The target is an RNA-binding protein from Candidatus Woesebacteria, or possibly one domain of it.

Target sequence (residues written without a prefix): MKKLLEFLVKGILGSDNFKIAEESENGQGHFIISVPKEMVGLIIGKEGKTIKTIRNLLRVKATLEKVGVSVSVQEES

Starting antibody Fv (heavy chain H: and light chain L:, each numbered sequentially): VH: QVQLVQSGAEVKKPGASVKVSCKASGYTFTKHFINWVRQAPGQGLEWMGLINANDGSANYAQKLQGRVTMTTDTSTSTAYMELRSLRSDDTAVYYCARLDYRHGKAYWGQGTLVTVSS VL: DIQMTQSPSSLSASVGDRVTITCKASQNVDLELGWYQQKPGKAPKRLIYSAPNLVSGVPSRFSGSGSGTEFTLTISNLQPEDFATYYCQQLLLTPYTFGQGTKLEIK

A model of the two together, with the target as the first chain:
Amino acid sequence: MKKLLEFLVKGILGSDNFKIAEESENGQGHFIISVPKEMVGLIIGKEGKTIKTIRNLLRVKATLEKVGVSVSVQEES
Amino acid sequence: QVQLVQSGAEVKKPGASVKVSCKASGYTFTKHFINWVRQAPGQGLEWMGLINANDGSANYAQKLQGRVTMTTDTSTSTAYMELRSLRSDDTAVYYCARLDYRHGKAYWGQGTLVTVSS
Amino acid sequence: DIQMTQSPSSLSASVGDRVTITCKASQNVDLELGWYQQKPGKAPKRLIYSAPNLVSGVPSRFSGSGSGTEFTLTISNLQPEDFATYYCQQLLLTPYTFGQGTKLEIK
């Protein structure tokens, strides 16, 4: 799951300038994407469309693996 | 059973620091974030920040940046929040909380009252 | 920061009523919104997560709806134990801000 998210985020940003933290137990996962302030808009997207697409793709994999997933974003300080 | 137990109430003078502890039990401490939330008397909830118990990395609300430090001690399953350069408007009940989106349930400590007065 | 604005700030209702509390986000938060109940002297209790999902053990008279920037919490068949203050919280982008609260008083 984390590797898929890293792949998607790298593709959207065009760089490795991000971090992904995971809160998970027993196949249940919450991921926090840390990006520089100027890149938050790229990850969220207009009207939240980009982050929604990321979440939908993760849910497909989560359904196939019978696990849960959720995603949030934080601004790198 | 998940439980978060916080340290006791504190009275501080302006300019001092306070460090509130939050001892976790009933789950794998290093697999979850600990959030800190405060509530001034008669006011709403204010998110202060979170810490990843796995690697110790933290994210703070910008208004508190420079005055707050969040840490963990994985050997005791305890999270800490330290607030420095206290002001009277830092008087609040301070909560630690564990959020679990998959199960939806949130777990809160009992709260710690910090009173800042001259 | 994403600002969360609740309405109304307070309301009074009778046992058996249906009440609705709204929460508006200053930016799109998709479905990443939770609802909390807080009684005096107690820590908050989460009722709703990821917008419409009811936390296990919360009575089915509580329901959440909405996405994006506008969300509602509905309490049907209001009970005496529902007297409390209610908060929304967005969990999409740090800081994970709360609404200012809605105090529900039972007549």
């Amino acid at each position: 799951m984390k590797k898929l998210l890293e792949f998607l985020v790298k593709g959207i940003l065009g760089s490795d300038n991000f971090k992904i933290a995971e809160e998970s137990e027993n196949g249940q996962g919450h991921f926090i994407i840390s990006v520089p302030k100027e890149m938050v808009g790229l990850i969220i997207g207009k009207e939240g469309k980009t982050i929604k697409t990321i979440r939908n793709l993760l849910r497909v994999k989560a359904t196939l693996e019978k696990v849960g997933v959720s995603v949030s974003v934080q601004e790198e300080s | 059973q998940v439980q978060l137990v916080q340290s006791g109430a504190e009275v501080k003078k302006p300019g001092a620091s306070v460090k509130v502890s939050c001892k976790a039990s009933g789950y794998t401490f290093t697999k979850h974030f600990i959030n800190w939330v405060r509530q001034a008397p008669g006011q709403g909830l204010e998110w202060m920040g979170l810490i990843n118990a796995n690697d110790g990395s933290a994210n703070y609300a910008q208004k508190l940046q420079g005055r707050v430090t969040m840490t963990t001690d994985t050997s005791t399953s305890t999270a800490y929040m330290e607030l420095r350069s206290l002001r009277s408007d830092d008087t609040a009940v301070y909560y630690c909380a564990r959020l679990d989106y998959r199960h939806g349930k949130a777990y809160w400590g009992q709260g710690t009252l910090v009173t800042v007065s001259s | 920061d994403i600002q969360m604005t609740q309405s109304p700030s307070s309301l009074s209702a009778s046992v058996g009523d249906r009440v609705t509390i709204t929460c508006k986000a200053s930016q799109n938060v998709d479905l990443e919104l939770g609802w909390y109940q807080q009684k005096p002297g107690k820590a908050p209790k989460r009722l709703i997560y990821s917008a419409p999902n009811l936390v296990s053990g919360v009575p089915s008279r509580f329901s959440g709806s909405g996405s994006g920037t506008e969300f509602t919490l509905t309490i049907s068949n209001l009970q005496p134990e529902d007297f409390a203050t209610y908060y929304c919280q967005q969990l999409l982008l740090t800081p994970y801000t709360f609404g200012q609260g809605t105090k529900l008083e039972i007549k």

All structures and binding effects here are computed predictions, not measurements, and they may be mistaken.

How does H:K31→Y, in CDR-H1, compare with the starting design?

It is inferior by the score, so the starting design remains the incumbent, the best so far. The lysine only grazes E23 and S24 on a target strand, yet with tyrosine the complex cannot be modelled reliably. Such slight contact does not explain the result, though a positive charge may be useful beside this acidic strand.

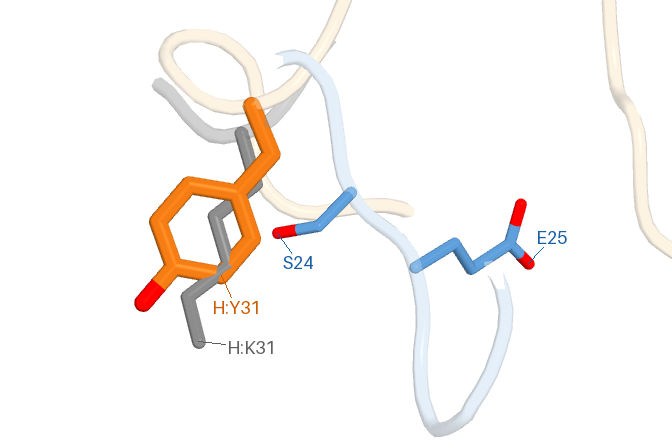
H:K31→Y near S24 and E25, with the old side chain in gray, the new one in orange and target residues in blue. Here and below, any dashes link polar atoms that lie close in one sampled model; the text follows the consensus of the predictions, so the two can differ.

What comes of L:L93→S, in CDR-L3?

This swap is inferior by the score and is dropped. The leucine rests against V40 on a helix and V73 on a strand, while the serine version has no dependable placement on the target. A small polar side chain probably cannot cover this hydrophobic patch.

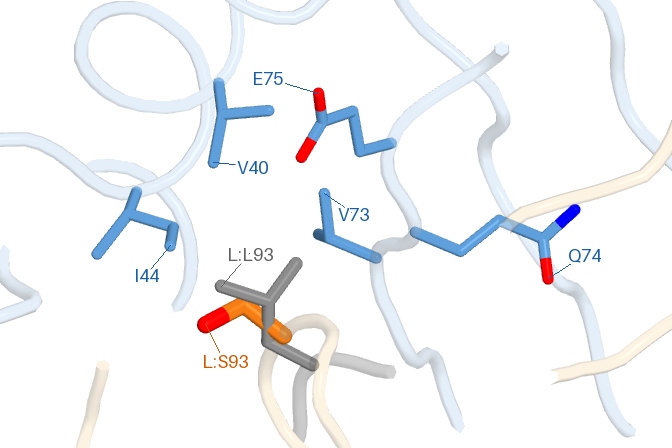
L:L93→S with V40, I44 and V73.

Where does H:F33→L, in CDR-H1, leave the design?

It ends up inferior to the incumbent by the score. The phenylalanine lies against A21, E23 and I32, and its backbone hydrogen-bonds to E23. With leucine, the binding arrangement becomes uncertain. Leucine is hydrophobic too, so the broad, flat shape of the ring may be what suits this strand surface.

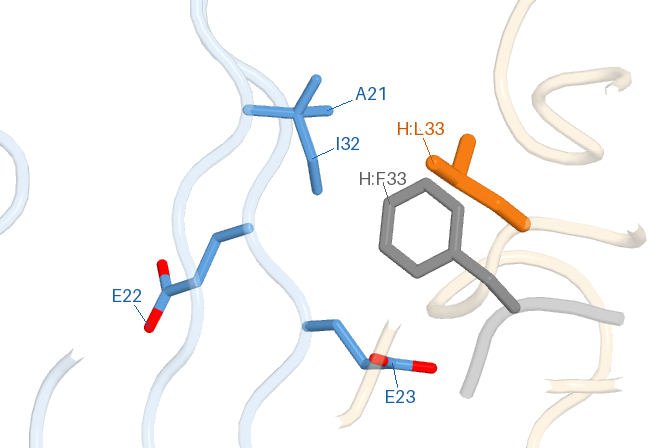
H:F33→L with A21, E22, E23 and I32.

What happens when H:L50→Q in CDR-H2 is paired with L:L92→W in CDR-L3?

By the score, the pair is inferior, and neither swap is kept. H:L50 only brushes Q74, whereas L:L92 nestles against I44 and I51 and forms a backbone-to-backbone hydrogen bond with V73. The variant yields no trustworthy model of the complex. A bulky tryptophan could disrupt that pairing, but this round cannot separate its effect from the glutamine's.

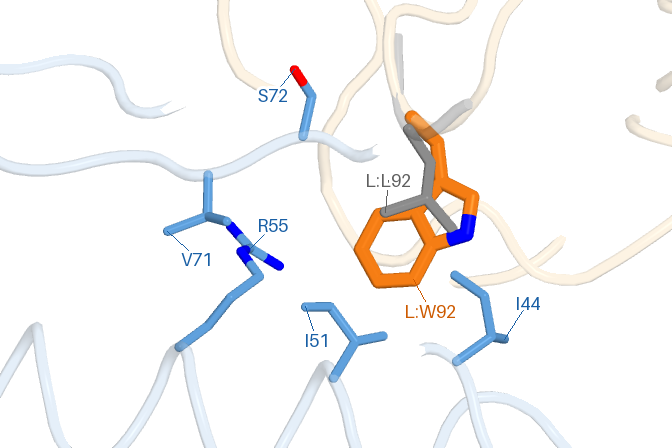
L:L92→W with I44, I51, R55, V71 and S72.

How does the design respond to L:N28→G, in CDR-L1?

The score is essentially unchanged, and the incumbent stays. The asparagine touches E47 in a target loop and hydrogen-bonds to its backbone, while glycine makes no lasting contact. That interaction seems to add little, perhaps because water can satisfy the same groups.

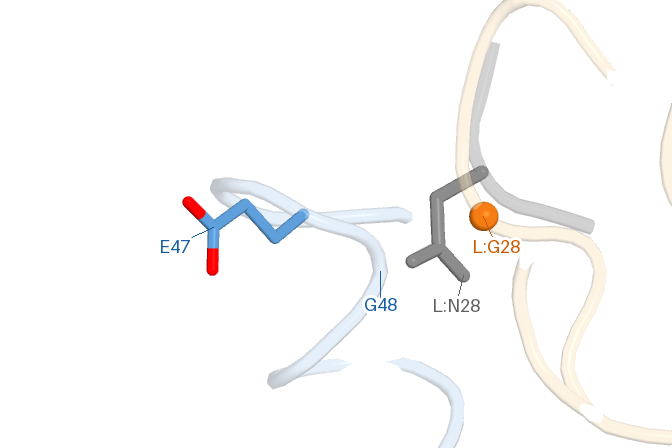
L:N28→G beside E47 and G48.

What does L:L31→D, also in CDR-L1, do?

It is far superior by the score and becomes the incumbent. The leucine has no consistent contact with the target, but the aspartate forms salt bridges with R55 and R59 on a helix. L:D30 now reaches R59 too, and L:L92 settles against R55, while the contacts of L:N28 with E47 and L:L92 with I44 fall away. The likely benefit is charge matching: together with L:D30 and L:E32, the new aspartate presents an acidic patch to the arginines.

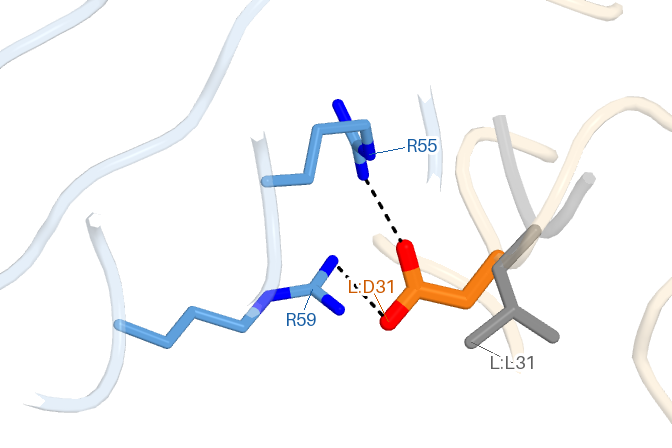
L:L31→D with R55 and R59.

How does L:L93→F, in CDR-L3, fare against this incumbent?

The two are about level by the score, so leucine is retained. In the incumbent it touches V40, I44 and V73, and phenylalanine keeps I44 and V73 but not V40. Elsewhere, L:N28 gains a hydrogen bond to the E47 backbone and L:T94 loses one to the E75 backbone. Taken with the serine result, this suggests that the position needs a sizeable hydrophobic group, with some latitude in shape.

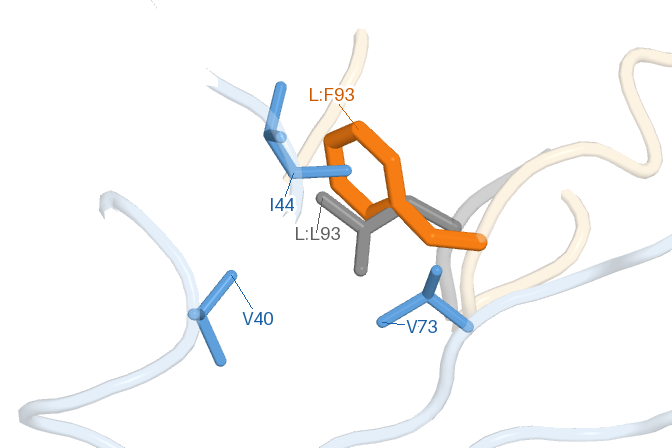
L:L93→F with V40, I44 and V73.

What is the effect of H:S57→K in CDR-H2 together with H:Y101→H in CDR-H3?

The result is superior by the score, and both swaps are carried forward. Tyrosine simply leans on the target's H30, whereas histidine keeps that contact and adds a hydrogen bond to it. Next door, H:R102 gains a hydrogen bond to Q28 and contacts with V69 and S70, although L:T94 loses its bond to the E75 backbone. H:S57 has no regular target partner, and the lysine replacing it sits near K19, where repulsion would be expected. The histidine thus looks the likelier contributor, but neither swap is tested alone.

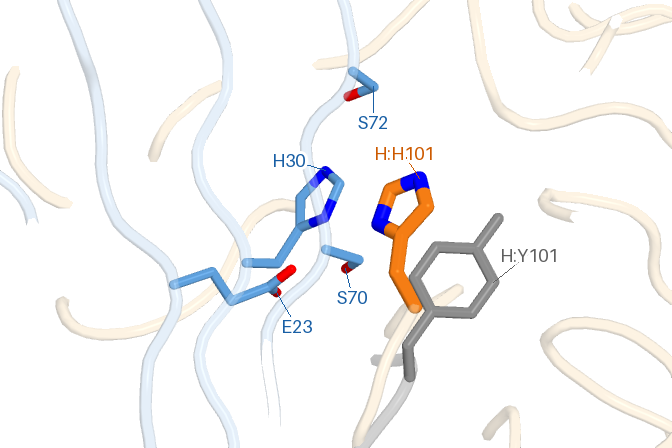
H:Y101→H with E23, H30, S70 and S72.

What follows from H:K31→N, in CDR-H1?

The score marks it as inferior, and the lysine stays. Both side chains skim E22 and E23, the asparagine also skims S24, and H:R98 even gains a salt bridge with E25. The contacts therefore do not account for the decline. Since tyrosine and asparagine both remove a positive charge, longer-range attraction to the glutamates is a plausible reason to prefer lysine.

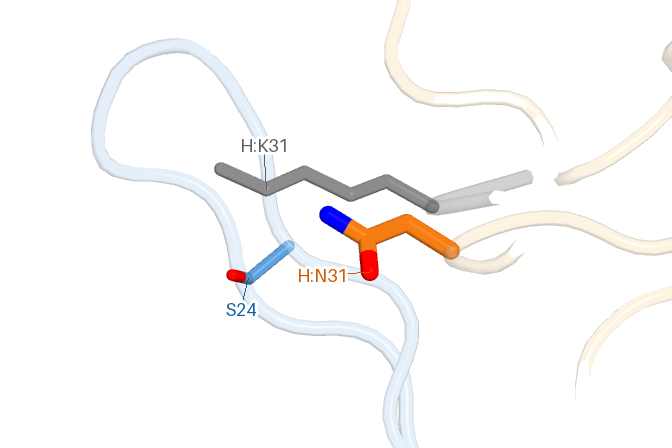
H:K31→N beside S24.

How do H:N59→S in CDR-H2 and L:L91→F in CDR-L3 perform together?

They are far inferior by the score and are discarded. Serine still touches Q74 but lacks the asparagine's hydrogen bond to the E75 backbone. L:L91 scarcely meets S72, while the phenylalanine version bonds to it through its backbone, and L:T94 regains its bond to E75. The heavy chain, however, also loses hydrogen bonds from H:A58 to S77, H:R102 to Q28 and H:H103 to the E25 backbone. These scattered losses suggest a shift in how the antibody sits, which either swap could cause.

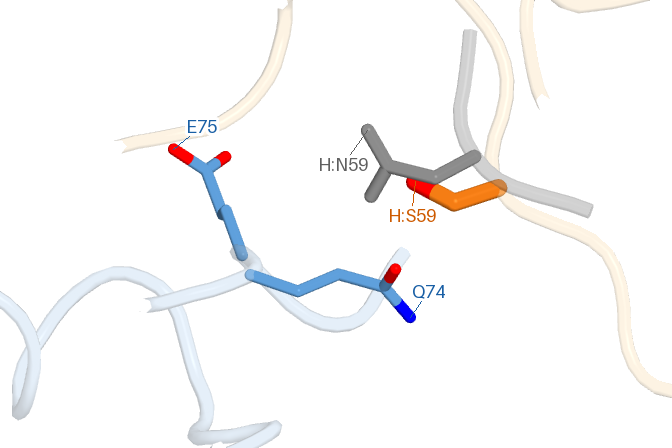
H:N59→S with Q74 and E75.

What about H:F33→Y in CDR-H1 combined with H:R102→Q in CDR-H3?

This combination is far inferior to the incumbent by the score. Tyrosine preserves the I32 contact and the backbone bond to E23, and also touches A21. Glutamine gives up the arginine's hydrogen bond to Q28 and its contact with S70, instead lying along Q28, G29, G68 and V69 and bonding to the V69 backbone. H:H32 loses its hydrogen bond to E23, and H:N59 parts from Q74. These mixed changes do not clearly explain so large a fall, and this round alone cannot assign it to either swap.

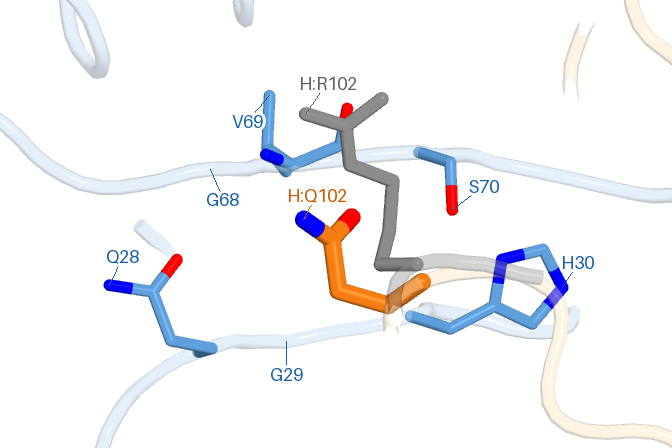
H:R102→Q with Q28, G29, H30, G68, V69 and S70.

How does L:L91→G, in CDR-L3, turn out?

It proves superior by the score and takes over as the incumbent. Where leucine only grazes S72, glycine makes a backbone hydrogen bond to it. H:F33 gains contact with E22 and L:D30 with K52, while H:H32 loses its bond to E23. The phenylalanine variant makes the S72 bond as well, so that bond is no guarantee of success. Removing the side chain may give the loop room or flexibility to settle against the strand.

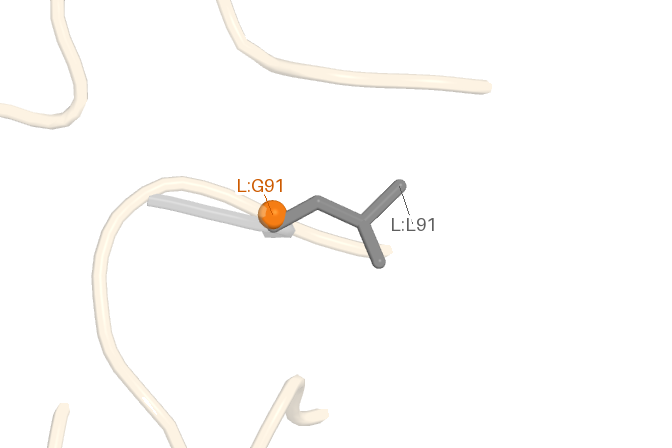
Close-up of L:L91→G, with no target residue near enough to be drawn.

What does H:R102→Q do on its own?

It roughly ties with the incumbent by the score, and arginine is kept. The arginine hydrogen-bonds to Q28 and stretches across G29, G68, V69 and S70, whereas glutamine just brushes S70. Extensive contact evidently need not mean a large contribution to predicted binding. This also casts suspicion on H:F33→Y in the earlier pair, perhaps for its added hydroxyl, although that design still had L:L91.

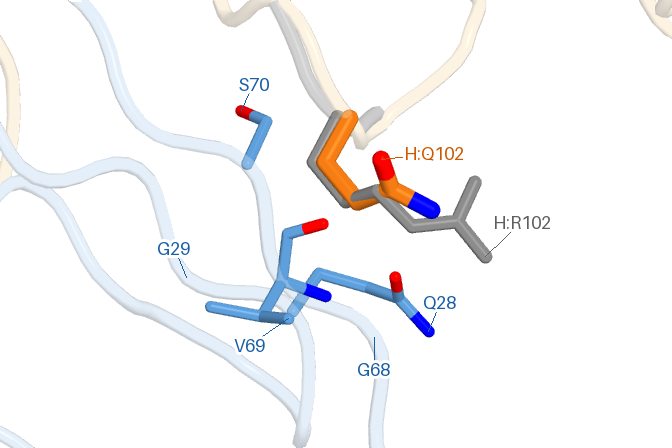
H:R102→Q with Q28, G29, G68, V69 and S70.

And if H:R102→Q is joined by L:D31→Q in CDR-L1?

The design is far inferior by the score, so the incumbent holds. Neither glutamine keeps a persistent contact, and the salt bridges from L:31 to R55 and R59 disappear. H:H101 loses its hydrogen bonds to H30 and S72, and H:F33 leaves E22, while L:N28 touches E47 again. Because H:R102→Q alone is neutral against the same incumbent, losing the aspartate is the probable cause.

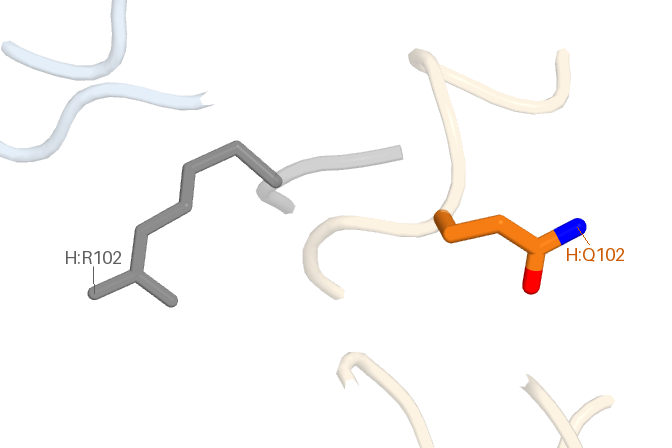
H:R102→Q with the old binder laid onto the new pose and no target residue close enough to be drawn.

How does L:D31→E, by itself, measure up?

By the score it is far inferior, and the aspartate stays. Glutamate retains the salt bridge with R59 but not with R55. Again H:H101 loses its bonds to H30 and S72 and H:F33 leaves E22, while L:N28 meets E47 and L:L92 meets I44. Negative charge alone is not enough: the extra methylene probably misplaces the carboxylate and nudges the whole Fv. Of leucine, glutamine, glutamate and aspartate, only aspartate engages both arginines.

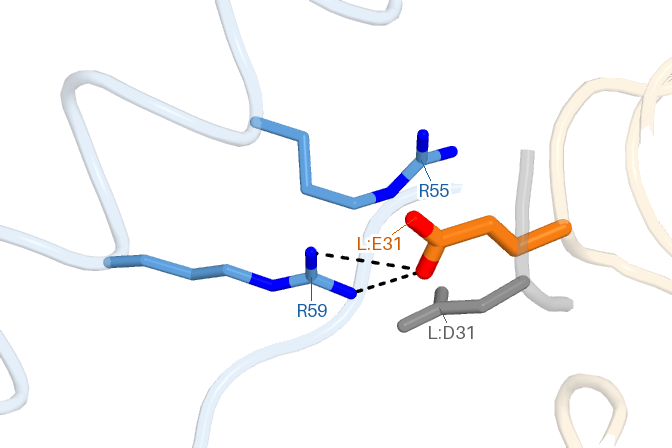
L:D31→E with R55 and R59.

The best design overall carries L:L31→D, H:S57→K, H:Y101→H and L:L91→G. It is far superior to the start by the score, and its interface is predicted with confidence.

Final sequence: VH: QVQLVQSGAEVKKPGASVKVSCKASGYTFTKHFINWVRQAPGQGLEWMGLINANDGKANYAQKLQGRVTMTTDTSTSTAYMELRSLRSDDTAVYYCARLDHRHGKAYWGQGTLVTVSS VL: DIQMTQSPSSLSASVGDRVTITCKASQNVDDELGWYQQKPGKAPKRLIYSAPNLVSGVPSRFSGSGSGTEFTLTISNLQPEDFATYYCQQGLLTPYTFGQGTKLEIK

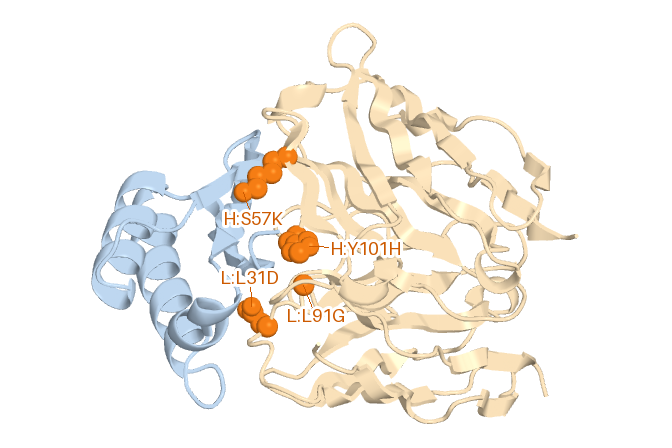
The whole final complex, with the target in pale blue, the binder in pale orange and side chains that differ from the start as orange spheres.

For this target, the predictions most clearly favor an acidic CDR-L1 facing R55 and R59, with aspartate specifically at L:31 between L:D30 and L:E32. In CDR-L3 they favor glycine at L:91, backbone pairing of L:L92 and L:T94 with V73, and leucine or phenylalanine at L:93 over the hydrophobic patch. On the heavy chain they favor phenylalanine at H:33 against A21 and I32, and lysine at H:31 beside the glutamates. Histidine at H:101, bonding to H30 and S72, and asparagine at H:59, bonding to the E75 backbone, look useful but are tested only in paired swaps. L:28 and H:102 appear more forgiving, and the value of H:K57 is unresolved.

The predictions argue against lengthening or neutralizing L:D31, putting a small polar residue at L:93, trading H:F33 for leucine and removing the charge at H:31. Tyrosine at H:33 and bulky aromatics at L:91 or L:92 also warrant caution, though that evidence comes only from combinations.